# A minibinder against a bacterial conjugal transfer protein

The target was a conjugal transfer protein from bacteria.

Target sequence: MNNLYRIHCPVCRNKTRDRIREDTVLKNYPLYCPKCKQETLIKVKNLQITTITEPDTLDAEPMNL

Starting binder sequence: GEYDFEIELRKHGDYFIVHIDMTRKSGGKVKPFHVLFLVSKNASEKEILKILREISKENPEMDLSEKTIRRIAKRIVNLIKKA

Structure prediction before any mutation:
Amino acid sequence: MNNLYRIHCPVCRNKTRDRIREDTVLKNYPLYCPKCKQETLIKVKNLQITTITEPDTLDAEPMNL
Amino acid sequence: GEYDFEIELRKHGDYFIVHIDMTRKSGGKVKPFHVLFLVSKNASEKEILKILREISKENPEMDLSEKTIRRIAKRIVNLIKKA
């Protein structure tokens, strides 16, 4: 049985419904906080949660620069 | 080491959440990795490869080969086409 850990909202620290394992890697994952009622993009590795302010995707600029 | 992997997409607004469940077999042991990330609904294979290469660089313990990365990217592209 895998050990599951609840993610705490990085803003208000309320428990969210999302759970992770030691082997879970999240990149630009939309974490919903039921207390704040908003999404936060997070990165997770080795049970360490980091907040991302912008997705790690490039906004494509038009080729016509 | 050989990987077995399962890939699912979950719709999330204008994105998919890609869920990759992969296991590496090495010396009779099974080592799991559980990877999730956002991708645009219109993402190209090139964009998906970029994300996967970044994940590989950030997680060297996964020991992902370029061959494995390309296999995963192709399956994600095919799943997007079917969605």

All structures and outcomes described here were predicted by a model, and none came from experiment.

## The paired strand

The first variant changed L to A at position 36, in the binder's third strand, and ranked better than the starting design. Both residues made backbone hydrogen bonds to target V25 and K27 and touched target Y29, but alanine no longer reached target L26. Nearby, binder H34 left target R21 and gained a hydrogen bond to target T24. A smaller side chain may have let the paired strands settle together more comfortably. This variant became the parent sequence.

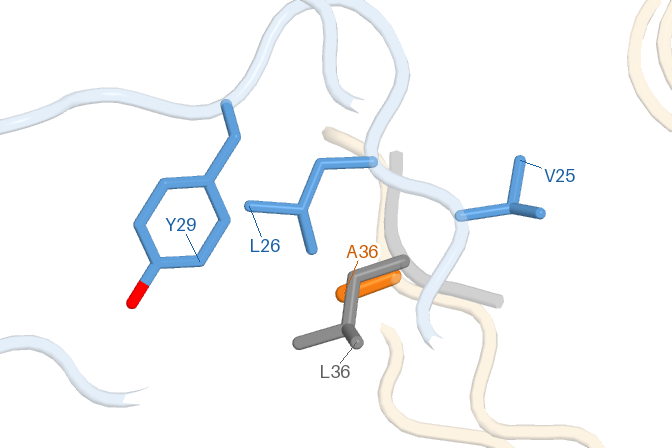
L to A at position 36, with the old side chain in gray, the new one in orange and target V25, L26 and Y29 in blue. Dashes in these pictures mark polar contacts in a single prediction; the text follows the consensus of the predictions, so the two can differ.

Changing F to E at position 37 was predicted to be very harmful. The glutamate still lay against target K27 and added a hydrogen bond to target N28. That bond was apparently poor compensation for an aromatic ring, which can cover the hydrocarbon stem of a lysine and may also have supported the binder's own fold.

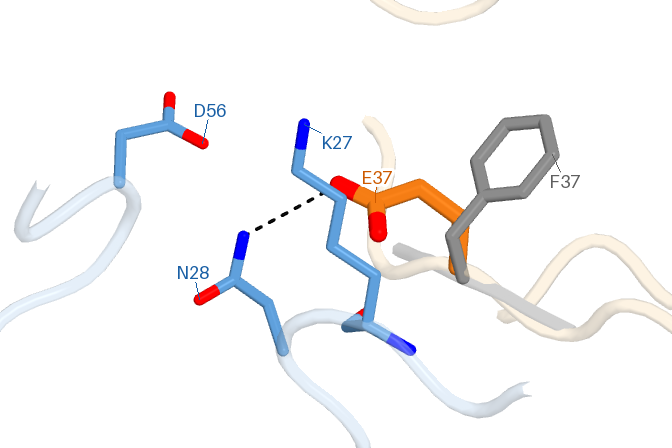
F to E at position 37, shown with target K27, N28 and D56.

## The first helix and the following loop

With E to D at position 58, in the first helix, the variant ranked about level with the parent sequence and was not kept. The shorter side chain lost the salt bridges to target K27 and K43, while the backbone hydrogen bond to target K45 remained. Binder I51 came into contact with target K27, and binder L38 parted from target N28. Either the salt bridges contributed little, as is common for exposed ion pairs, or the repacking offset their loss.

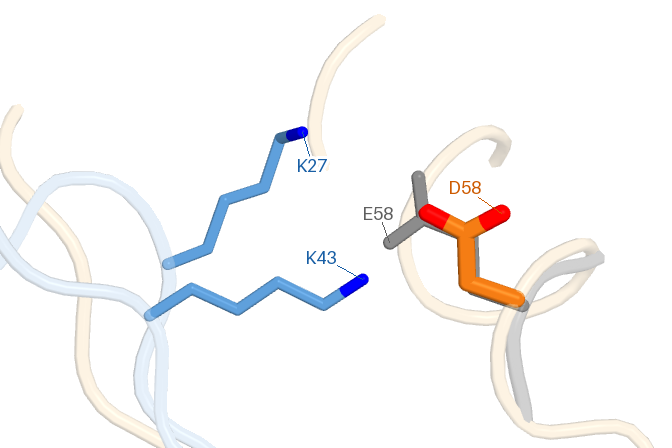
E to D at position 58, shown with target K27 and K43.

In the loop after that helix, N to L at position 59 scored far below the parent sequence. The asparagine had rested against target V25 and K45 and made a hydrogen bond to the lysine. Leucine, whose side chain cannot form such a bond, retained only the V25 contact, and binder M62 lost its own contact with that valine. The amide probably helped to position the loop.

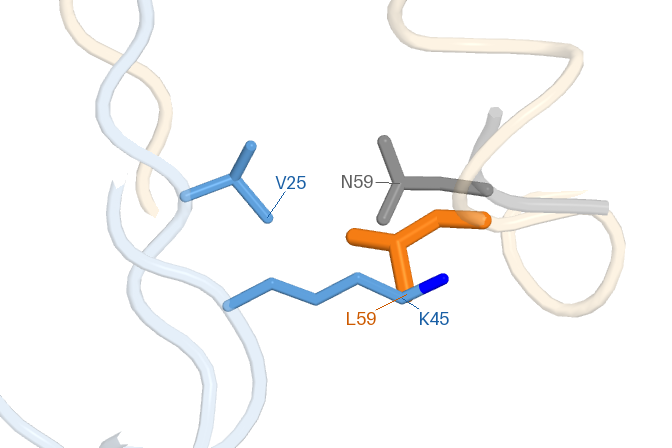
N to L at position 59, shown with target V25 and K45.

The change of N to D at position 59 was expected to reduce affinity sharply. Aspartate stayed against target K45 but lost both the hydrogen bond to it and the contact with target V25, and no salt bridge appeared. Since the two side chains are nearly the same shape, the site seemed to depend on the neutral amide, which can donate hydrogen bonds as well as accept them.

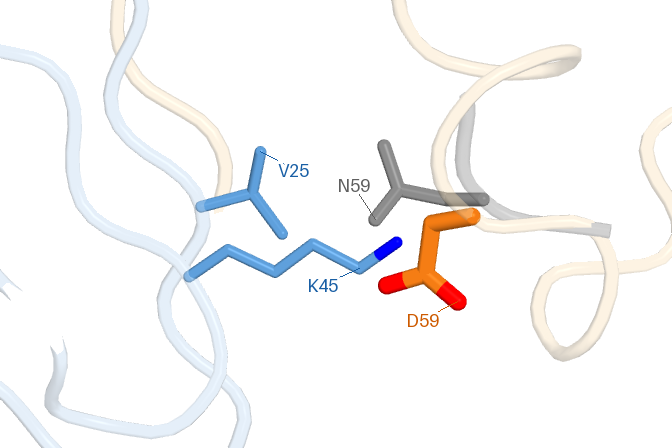
N to D at position 59, beside target V25 and K45.

## The face of the sheet

Back in the third strand, A to V at position 36 gave a poorer predicted binder. The backbone bonds to target V25 and K27 and the contact with target Y29 persisted, and valine also reached target L26, as leucine had. The added contact brought no benefit, which suggested that bulk here crowded the strand pairing.

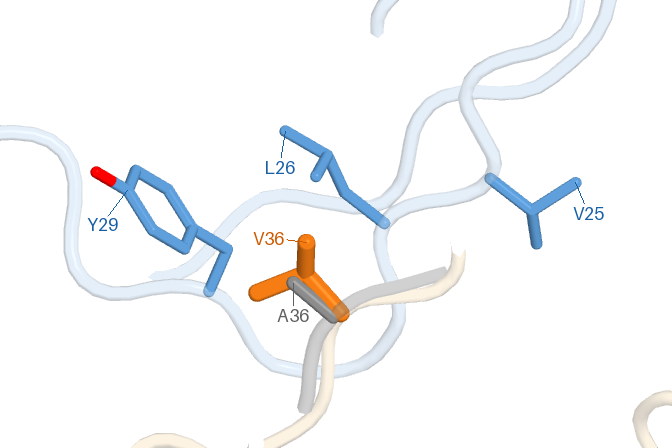
A to V at position 36, shown with target V25, L26 and Y29.

A variant with I to M at position 17, in the second strand, ranked far worse. Both residues lay against target Y29 and P30, so the contacts did not explain the drop. One possibility was that the stiff, β-branched isoleucine, which is well suited to strands, presented a better-defined surface than flexible methionine.

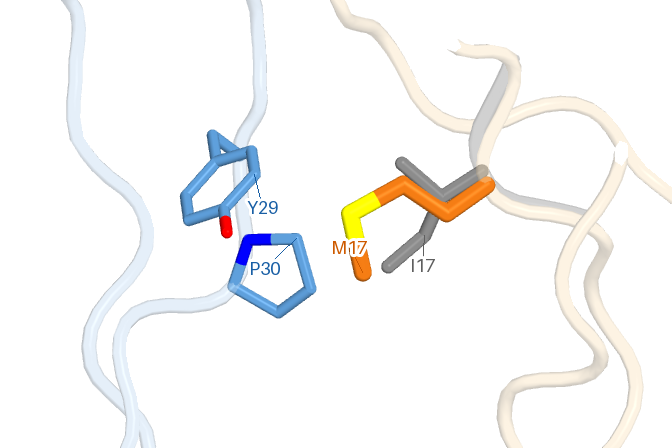
I to M at position 17, shown with target Y29 and P30.

The change of F to W at position 33, in the third strand, was expected to enhance affinity. Phenylalanine had only grazed target R21 and D23, whereas tryptophan settled against target D23 and V25. Its larger ring plausibly extended the nonpolar cover that binder N59 and M62 already gave that valine. W33 joined A36 in the parent sequence.

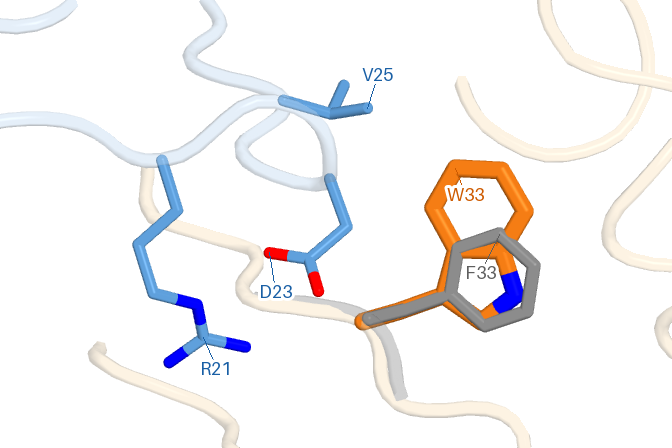
F to W at position 33, shown with target R21, D23 and V25.

A further change there, W to R at position 33, scored below the new parent sequence. Arginine made only glancing contact with target R21 and D23 and formed no salt bridge with the aspartate. Target V25 lost contact with both this position and binder M62, and the backbone hydrogen bond between binder H34 and target D23 disappeared. The tryptophan therefore seemed to steady this end of the pairing.

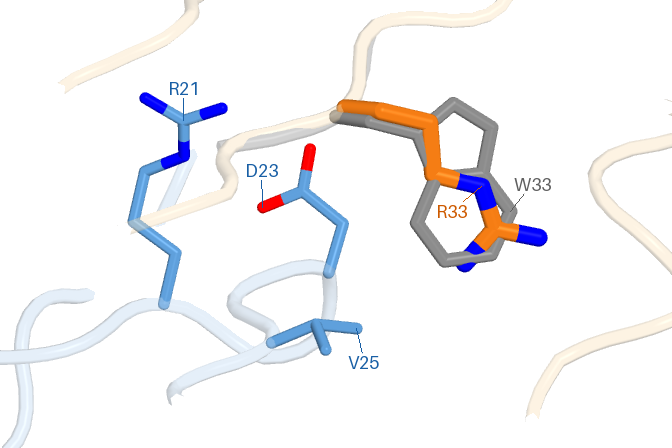
W to R at position 33, beside target R21, D23 and V25.

## Around target K27 and the binder's outer surface

Two changes made together, F to Y at position 37 and I to Y at position 55, produced a much poorer predicted binder. The original residues had met target K27 from the third strand and the first helix, respectively. The variant could not be placed reliably on the target, so its contacts were unknown. Crowding by the larger, more polar side chains was conceivable, but neither change could be blamed individually.

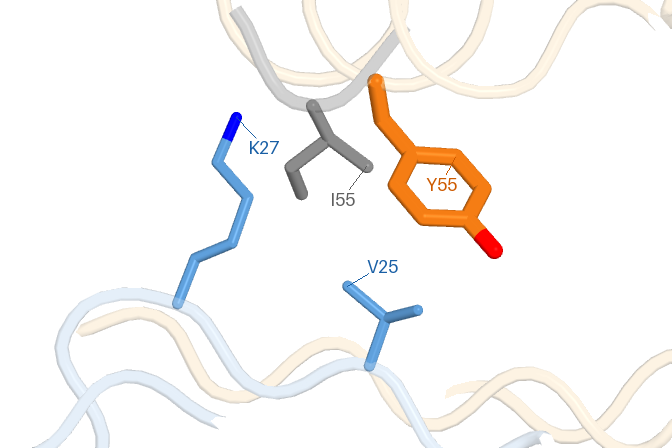
I to Y at position 55, shown with target V25 and K27.

Changing K to R at position 46, in the first helix, was predicted to be harmless but offered no gain. Neither residue made lasting contact with the target, and the positive charge was conserved, so the interface probably had little to respond to. The parent sequence kept its lysine.

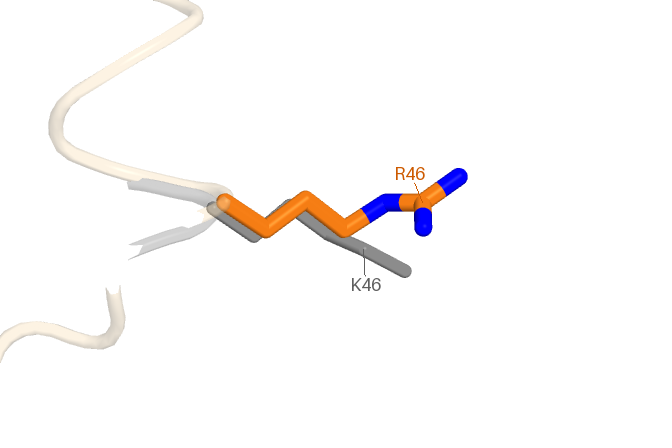
K to R at position 46, with no target residue near enough to be drawn.

The next variant combined E to D at position 58 with K to L at position 82 and ranked about the same as the parent sequence. D58 kept the backbone hydrogen bond to target K45 and gave up the salt bridge to target K27, which binder I51 again came to touch. Position 82, in the second helix, had no stable target contact in either form. The result agreed with the earlier tolerance of aspartate at 58, and neither change was carried forward.

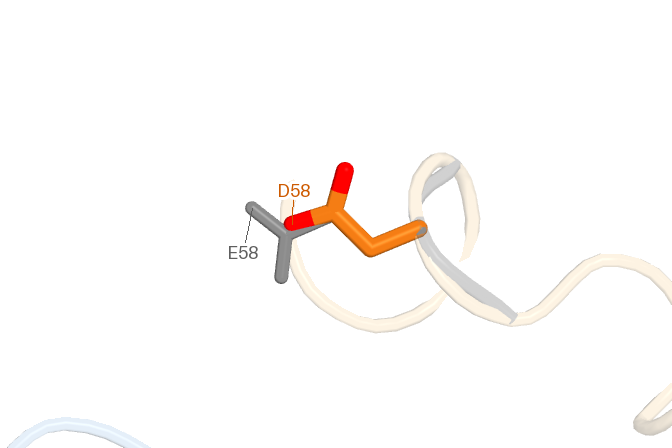
E to D at position 58, with the old binder overlaid on the new pose and no target residue near enough to be drawn.

## The third strand and its adjoining loop

The change of A to M at position 36 was predicted to be harmful. Methionine preserved the backbone bonds and the contact with target Y29, and it extended to target L26. Around it, binder H34 shifted its packing from target T24 to R21, binder D21 lost a salt bridge with target R21, and binder N59 came away from target V25. Even an unbranched, flexible side chain thus appeared to disturb the interface, pointing to size as the problem.

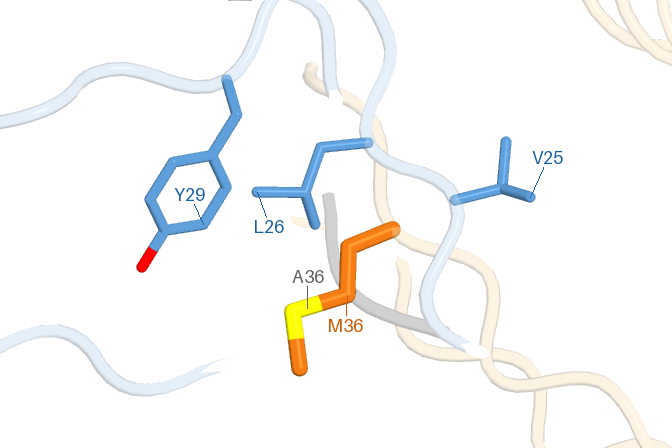
A to M at position 36, shown with target V25, L26 and Y29.

In the loop leading to the first helix, N to K at position 42 left the ranking essentially unchanged. Neither side chain engaged the target consistently, so the added charge presumably found no partner. The change was not adopted.

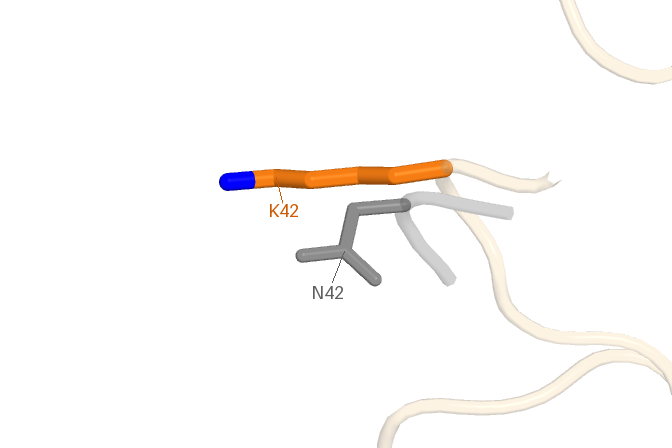
N to K at position 42, with no target residue within drawing distance.

## The flanks and center of the interface

A variant carrying G to S at position 1 and Y to R at position 15 was a better predicted binder than the parent sequence. Position 1 had no persistent target contact before or after. In the second strand, R15 formed a salt bridge with target E39 where the tyrosine had lacked a steady partner, while binder W33 lost its contact with target D23. The new ion pair was the likelier source of the gain, although neither change was tested alone. Both entered the parent sequence.

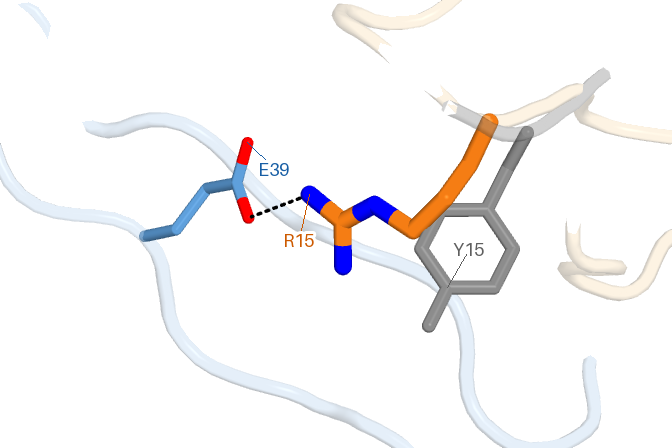
Y to R at position 15, shown with target E39.

Pairing H to K at position 34 with A to I at position 36 was expected to reduce affinity. Both positions kept their backbone hydrogen bonds. However, lysine lay against target R21 and abandoned the histidine's packing and hydrogen bond with target T24, while isoleucine reached target L26. Binder D21 lost its salt bridge to target R21, and binder H12 no longer rested against target E39. The outcome matched those of other large residues at 36, but the share due to each change could not be separated.

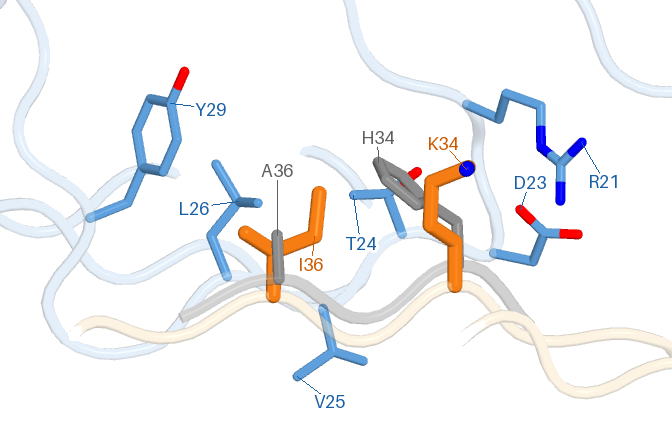
H to K at position 34 and A to I at position 36, shown with target R21, D23, T24, V25, L26 and Y29.

When N to D at position 59 was tried again, now in the updated parent sequence, the variant ranked far worse. As before, aspartate touched target K45 without hydrogen bonding to it and lost target V25. Binder E54 also drew away from target K27. The changes adopted elsewhere had apparently not relaxed the preference for asparagine.

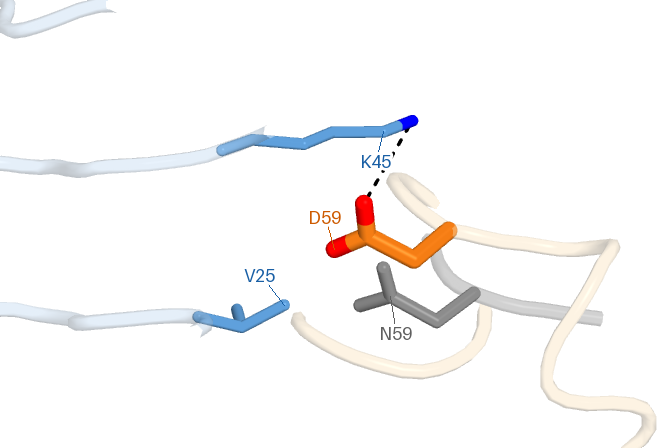
N to D at position 59, shown with target V25 and K45.

## The interface as a whole

The best design overall carried G to S at position 1, Y to R at position 15, F to W at position 33 and L to A at position 36. It ranked far better than the starting design, and its interface was predicted with confidence.

Final binder sequence: SEYDFEIELRKHGDRFIVHIDMTRKSGGKVKPWHVAFLVSKNASEKEILKILREISKENPEMDLSEKTIRRIAKRIVNLIKKA

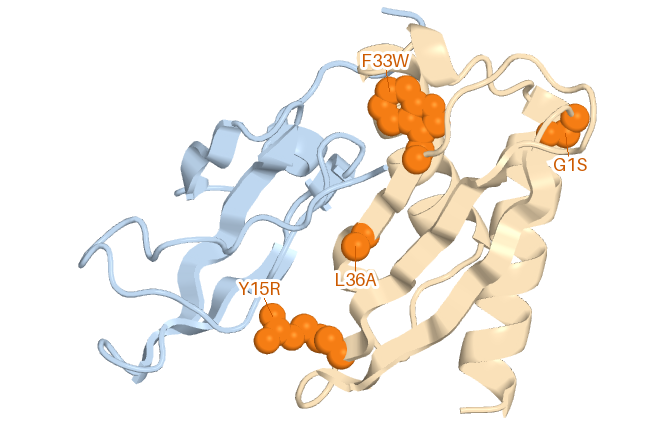
The final complex, with the target in pale blue, the binder in pale orange and the side chains that differ from the start as orange spheres.

The predictions favored a binder that paired a strand with the target, through backbone hydrogen bonds from binder positions 34 and 36 to target D23, V25 and K27. Position 36 was best kept small: every larger residue tried there reached target L26, and those designs ranked below their alanine counterparts. Histidine at 34 added a hydrogen bond to target T24, though its value was never isolated.

Around that pairing, the predictions favored well-shaped nonpolar surfaces: binder W33 on target V25, binder F37 on target K27, and binder I17 on target Y29 and P30. In the loop, they strongly preferred asparagine at 59, spanning target V25 and K45. Binder I55 and M62 added packing, and binder H12 hydrogen bonded to target E39, but none was varied alone. Arginine at 15, opposite target E39, was a probable asset, whereas the salt bridges of binder E58 seemed dispensable, and the changes tried at 42, 46 and 82 made no evident difference.

The changes to avoid, by these predictions, were added bulk at 36, arginine at 33 or glutamate at 37 in place of an aromatic ring, methionine at 17, tyrosines at 37 and 55 together, and leucine or aspartate in place of the amide at 59.